The binder covered a largely nonpolar surface of a carboxypeptidase regulatory-like domain-containing protein from Gemmataceae, formed by several strands and a neighboring proline-rich loop.

Target sequence: MTRILSRWGWAVIALISLLAAGCGGSDGRVPVNKTSGKLVWPEHKVLGLMVVLHPTDPAAPKLPAQLTGAVHADGNFTITCYDVSDGAPAGEYVVTIREAPMPDGTPRPKLPAAKYLDPKSSPLRVTTEKKPQNELPPLTISE

Starting sequence of the 88-residue minibinder: MKVLDPDIIAANQDYEYKGEEYRAMAFAFHVEDDDEDGYSVVAELTSKKDGETIILRNLKLREKIDENGDEYYEVSSEDGDFIMYIKK

This is the structural model for those sequences.
Amino acid sequence: MTRILSRWGWAVIALISLLAAGCGGSDGRVPVNKTSGKLVWPEHKVLGLMVVLHPTDPAAPKLPAQLTGAVHADGNFTITCYDVSDGAPAGEYVVTIREAPMPDGTPRPKLPAAKYLDPKSSPLRVTTEKKPQNELPPLTISE
Amino acid sequence: MKVLDPDIIAANQDYEYKGEEYRAMAFAFHVEDDDEDGYSVVAELTSKKDGETIILRNLKLREKIDENGDEYYEVSSEDGDFIMYIKK
């Protein structure tokens, strides 16, 4: 009985060692870098719009959610990925514009020209770097 | 009702809603209505299956404290079918 337990005790120790290697996929997150910018639409209000960043590199890491920023009345926004305002992975992006999910009984924002709503047609491009804060150049829309 | 700057208050929150899996983003819209200031809380649920979105409006936001004394938010619908917890 004691000899058999000693042999099975070895198997248990080996199993514990394997378990210590096993917890892959801690949070599974891609590193993000804080990213802020400003949406500029001359002669128009931008409150109620959102910006969305679409990676242009097909090798860019896949994300569980879109990179989005809610646009404030002064045009400022911060990018959210996993947690509020945590930013975007370093890379190159096309920027599109969409409507925020406005409360009931409130005016809907005017949307810009259709080209800005589709990543295949939007002329808005940004690049972010692996650094603590990325301040984007102003994103100017004209129509 | 006047809407002011929107704030995202939660993102990338996994949530099962009515038998399907979603990712939730929650918004607090600062609103003014004459002598009343407050927030209008909205959740945008994006299906993990097909990417379709559902928007839940008029949500309630409550500050709560867990058994360890840590503060969190509860976002809930009036009918109780949607309840989401947000770490502060």
């Amino acid at each position: 009985m004691t000899r058999i337990l000693s042999r099975w005790g070895w198997a248990v120790i080996a199993l514990i060692s394997l378990l210590a290697a096993g917890c892959g996929g801690s949070d599974g997150r891609v590193p993000v870098n804080k990213t802020s910018g400003k949406l500029v639409w001359p002669e128009h209000k931008v409150l109620g719009l959102m910006v969305v960043l679409h990676p242009t590199d097909p090798a860019a890491p896949k994300l569980p959610a879109q990179l989005t920023g809610a646009v404030h009345a002064d045009g400022n926004f911060t990018i959210t990925c996993y947690d509020v305002s945590d930013g975007a992975p370093a890379g190159e992006y096309v920027v599109t514009i969409r409507e925020a999910p406005m409360p009931d009984g409130t005016p809907r924002p005017k949307l810009p020209a259709a080209k800005y709503l589709d990543p295949k047609s939007s002329p808005l491009r940004v690049t972010t770097e692996k650094k603590p804060q990325n301040e984007l150049p102003p994103l100017t829309i004209s129509e | 009702m006047k809407v002011l700057d929107p704030d995202i208050i939660a993102a990338n929150q996994d949530y099962e809603y009515k038998g399907e899996e979603y990712r939730a983003m929650a918004f607090a819209f600062h609103v003014e209505d004459d002598d009343e200031d407050g927030y209008s809380v909205v959740a945008e649920l994006t299906s993990k299956k097909d990417g379709e979105t559902i928007i839940l409006r008029n949500l309630k936001l409550r500050e709560k404290i867990d058994e360890n004394g840590d503060e969190y938010y509860e976002v809930s619908s009036e009918d109780g079918d949607f309840i989401m917890y947000i770490k502060k």

All structures and changes in binding were computed, and none was measured in the laboratory. Each variant was made from, and compared with, the best design so far (the incumbent).

The first variant changed F to Y at position 29, in the binder's second strand, where the ring had packed on target P101, M102 and P103. Once this mutation was adopted, the binder was predicted to bind more loosely. Y29 hydrogen-bonded to the P101 backbone but no longer packed on that residue, and binder M1 and V3 lost contacts with the same loop. The hydroxyl probably did not repay the lost nonpolar packing.

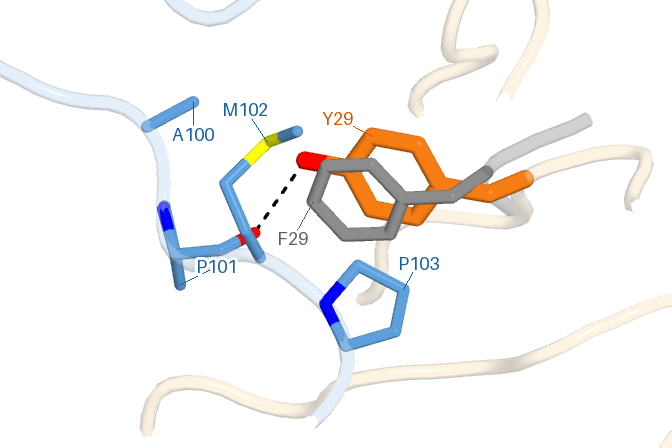
F to Y at position 29 beside target A100 to P103, with the old side chain gray, the new one orange and target residues blue. These views use one predicted model apiece and draw its polar contacts as dashes; a bond that most other predictions lack is treated as absent in the text.

Next, A became P at position 11, a first-strand site that had only grazed target T80, C81 and Y82. Under this mutation, predicted binding was essentially unaffected, and the incumbent stayed. P11 packed on Y82 and D83, but the binder shifted, and its I8 and N12 left target A70 and Y82, respectively. Gains and losses apparently balanced.

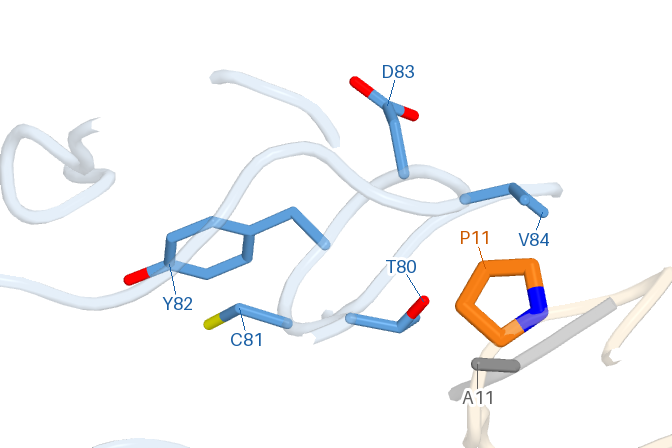
A to P at position 11, with target T80 to V84.

P was changed to R at position 6, where the first strand had rested on target L47 and A70 and made a backbone hydrogen bond to H72. Weaker binding was computed for this variant. R6 kept the A70 and H72 contacts, reached G48 and hydrogen-bonded to the L49 backbone, but lost L47. A charged side chain may have suited this nonpolar patch poorly.

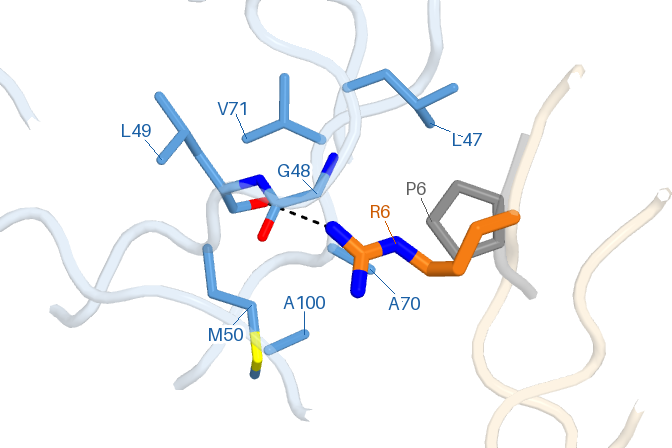
P to R at position 6, with target L47 to M50 and A70.

E was changed to R at position 44, a third-strand site that had formed a salt bridge with target R98. With R44 in place, predicted binding fell. The new side chain merely brushed M50 and T68, and the likely cost was the missing bridge to R98.

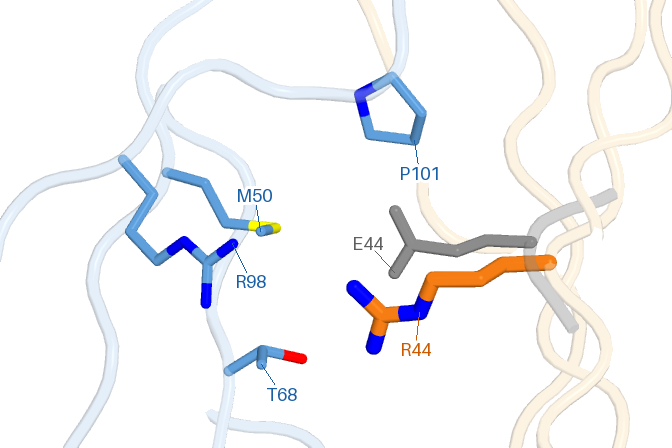
E to R at position 44, with target M50, T68 and R98.

The next variant combined D to E at position 5 with P to R at position 6. D5 had packed on target H72 and hydrogen-bonded to the A73 backbone, while P6 lay on L47 and A70. Once both were adopted, the binder was predicted to bind far more loosely. Neither new residue made more than glancing contact. Because R6 alone had cost less, the longer E5 probably added to the damage by loosening the hold on H72 and A73.

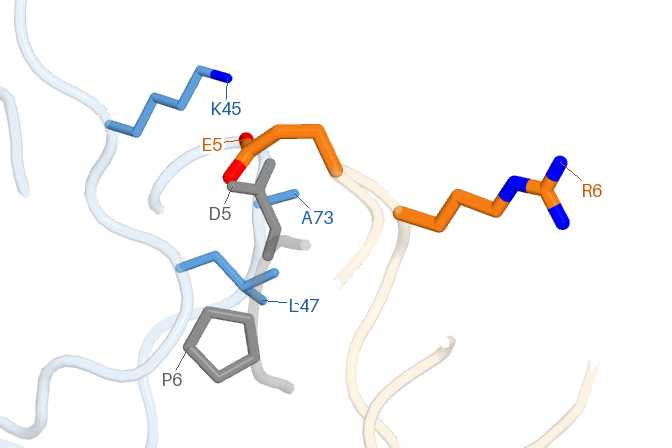
D to E at position 5 and P to R at position 6, with target L47 and A73.

M to H at position 1 was paired with F to W at position 27. The terminal M1 had touched target T106, and F27, in the second strand, had packed on M50 and P101. Under this pair, predicted binding was much worse. H1 made no stable contact, and W27 kept the same partners, while binder V3 left M102 and P103. Either a loosened terminus or the bulkier ring could have been responsible.

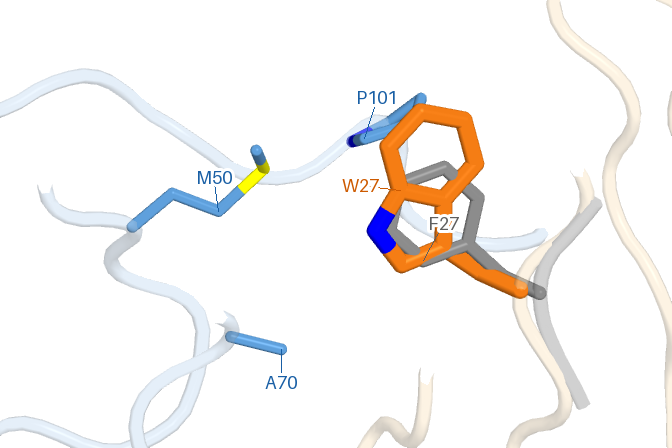
F to W at position 27, with target M50, A70 and P101.

Another variant changed D to I at position 5 and P to K at position 6, the pair that had held target L47, A70, H72 and A73. Much weaker binding was computed. I5 packed on L47, K6 scarcely reached H72, and the binder shifted, drawing its M1 and V3 off the proline-rich loop. Losing the hydrogen bonds to H72 and A73 may have unseated the strand.

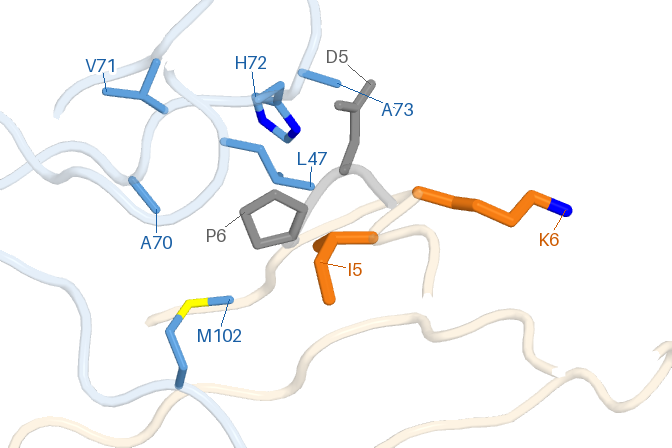
D to I at position 5 and P to K at position 6, with target L47 and A70 to A73.

A to V at position 11 was combined with E to A at position 44, replacing the residue near target T80 to Y82 and the partner of R98. With both in place, predicted binding fell sharply. V11 packed on V84, whereas A44 had no lasting contact. The lost salt bridge was a plausible cause, as with R44, although V11 was never tested alone.

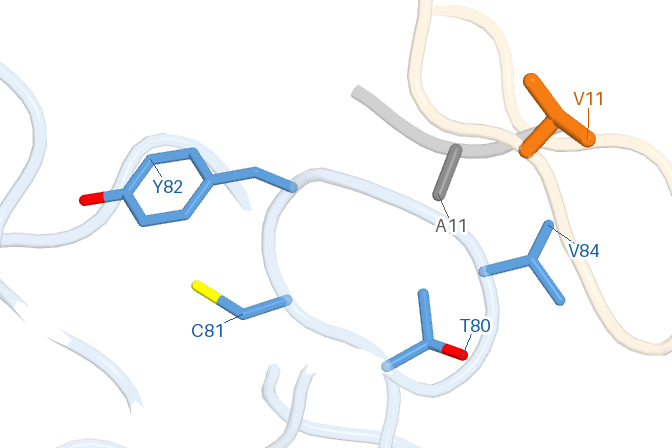
A to V at position 11, with target T80, C81, Y82 and V84.

M to Q at position 1 and D to L at position 5 replaced the residues touching target T106 and the H72–A73 pair, respectively. Once they were adopted, the modelled binder held the target more loosely. Q1 had no steady partner, and L5 only skimmed L47. Leucine could not supply aspartate's side-chain hydrogen bonding, but the two effects were not separable.

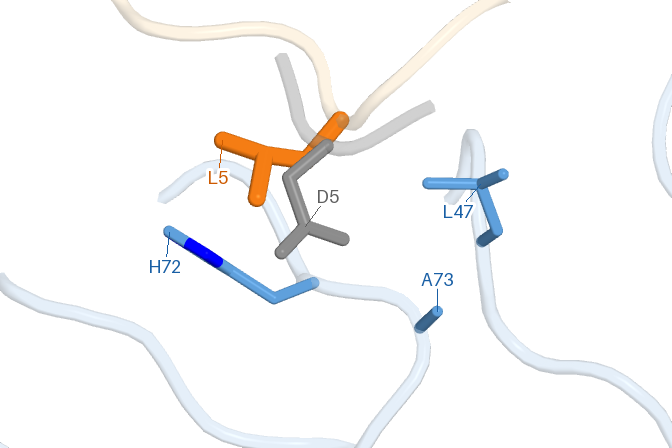
D to L at position 5, with target L47, H72 and A73.

A to P at position 11, near target Y82, was then joined by F to N at position 29, whose ring had covered P101 to P103. Under these mutations, predicted binding was much worse. The binder shifted, P11 packed on Y82, and N29 retained only P103. Since P11 alone had been neutral, losing the nonpolar ring was the likelier cause.

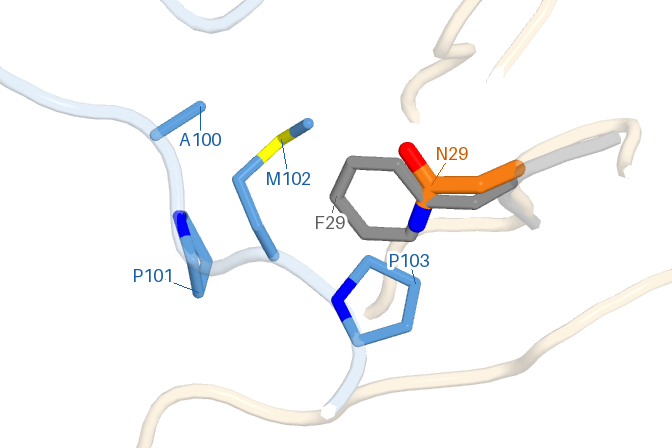
F to N at position 29, with target A100 to P103.

D was changed to G at position 35, in a binder loop with no stable target contact. Tighter binding was computed, and this variant became the incumbent. G35 did not engage the target either, so the contacts offered no explanation. Glycine may have eased the loop's backbone geometry.

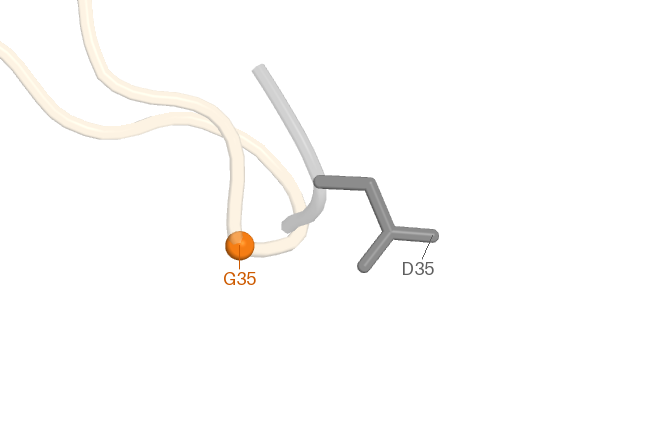
D to G at position 35, with no target residue near enough to be drawn.

On that background, K became Y at position 2, a first-strand site that had lightly touched target T106 and P107. With Y2 in place, predicted binding dropped steeply. The ring packed on P103, but the binder shifted, M1 left target T106, and V3 left M102 and P103. The tyrosine seemed to displace its neighbors from the loop.

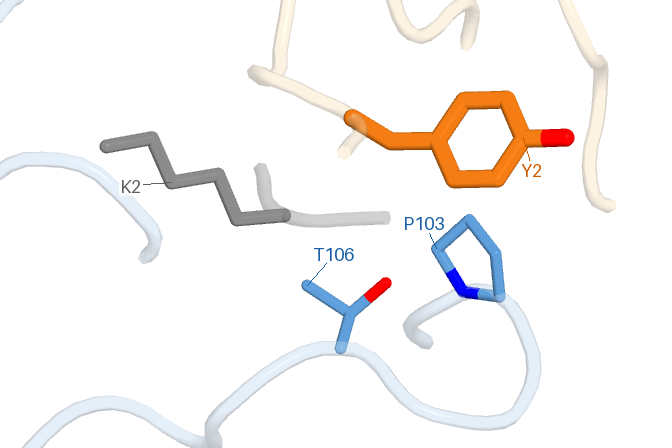
K to Y at position 2, with target P103 and T106.

P to F at position 6 was combined with A to G at position 10, both in the first strand. In the incumbent, P6 had packed on target L47 and A70, and A10 had grazed V84. Once the pair was adopted, the binder was predicted to bind more tightly, and both mutations were carried forward. F6 kept L47 and A70, added G48, M50 and A100, and made a backbone hydrogen bond to H72, while G10 still only grazed V84. The binder shifted, and its N12 hydrogen-bonded to the target C81 backbone. The uncharged ring plausibly filled the nonpolar patch better than P, R or K, although its effect was not isolated from that of G10.

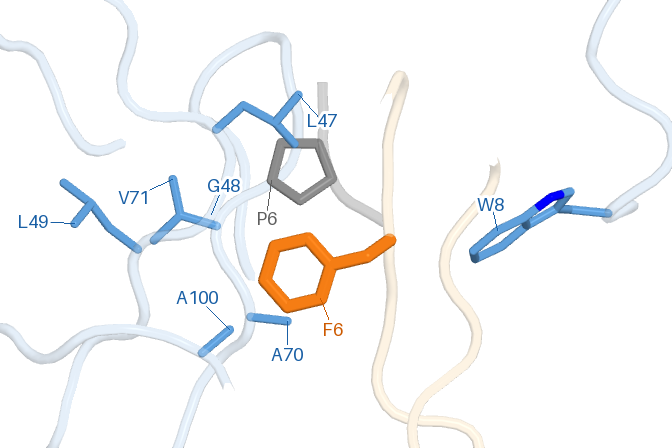
P to F at position 6, with target L47, G48, L49, A70 and A100.

D to I at position 37 and E to K at position 52 altered third- and fourth-strand sites that had no steady target contact. Under this pair, predicted binding was about the same, and neither was kept. Both new residues remained off the interface, which probably explained why the change in charge mattered little.

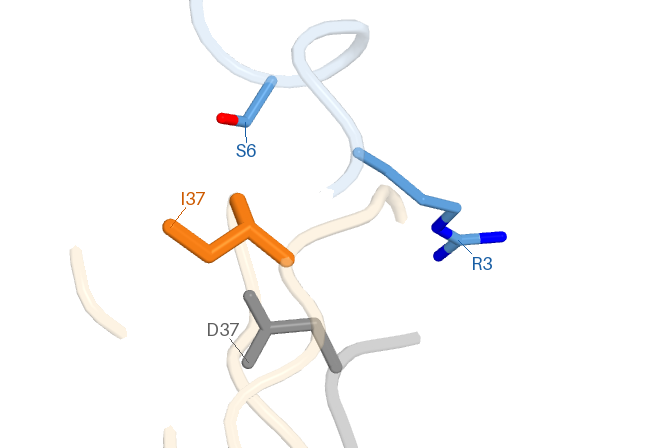
D to I at position 37, with target R3 and S6.

A to I at position 28 and I to T at position 65 fell in the second and fifth strands, at sites also lacking stable contact. Essentially unaltered binding was computed, and the incumbent remained. Neither new residue engaged the target. Binder R57 no longer lay close to the like-charged target R108, without evident benefit.

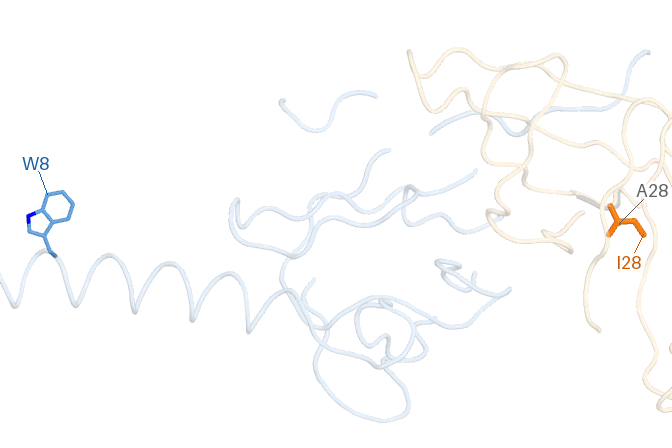
A to I at position 28, with target W8.

D to I at position 37 was also paired with I to T at position 65, again replacing residues outside the interface. With both in place, predicted binding stayed roughly level, and neither was retained. I37 and T65 found no steady partners, consistent with the tolerance seen earlier at these sites.

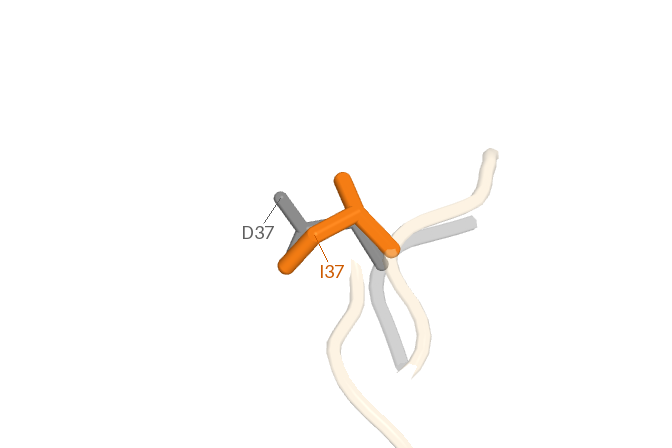
D to I at position 37, with no target residue within drawing range.

The best design carried P to F at position 6, A to G at position 10 and D to G at position 35. It was predicted to bind far better than the starting design, with a confidently modelled interface.

Final sequence: MKVLDFDIIGANQDYEYKGEEYRAMAFAFHVEDDGEDGYSVVAELTSKKDGETIILRNLKLREKIDENGDEYYEVSSEDGDFIMYIKK

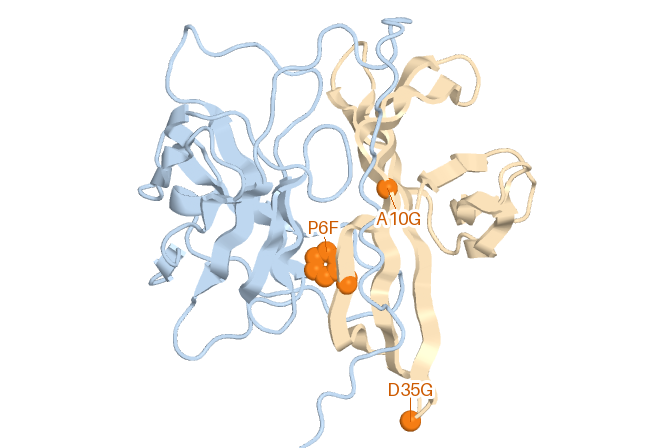
The final complex, with the target pale blue, the binder pale orange and side chains that differ from the start as orange spheres.

Overall, the predictions favored nonpolar packing flanked by well-placed polar contacts. The target's L47, M50, A70 and A100 patch accommodated F at binder position 6, in a design that also had G at positions 10 and 35. The loop from P101 to T106 was best served by F at positions 27 and 29 together with M1 and V3, while binder R57 formed a salt bridge with its D104. The favored polar residues were the short, acidic D5 against target H72 and A73, and the acidic E44 opposite R98. The predictions disfavored variants with a positive charge at position 6 or 44, a polar group at position 29, tyrosine at position 2, or a replacement for D5. New contacts did not help when the binder also lost its hold on the proline-rich loop.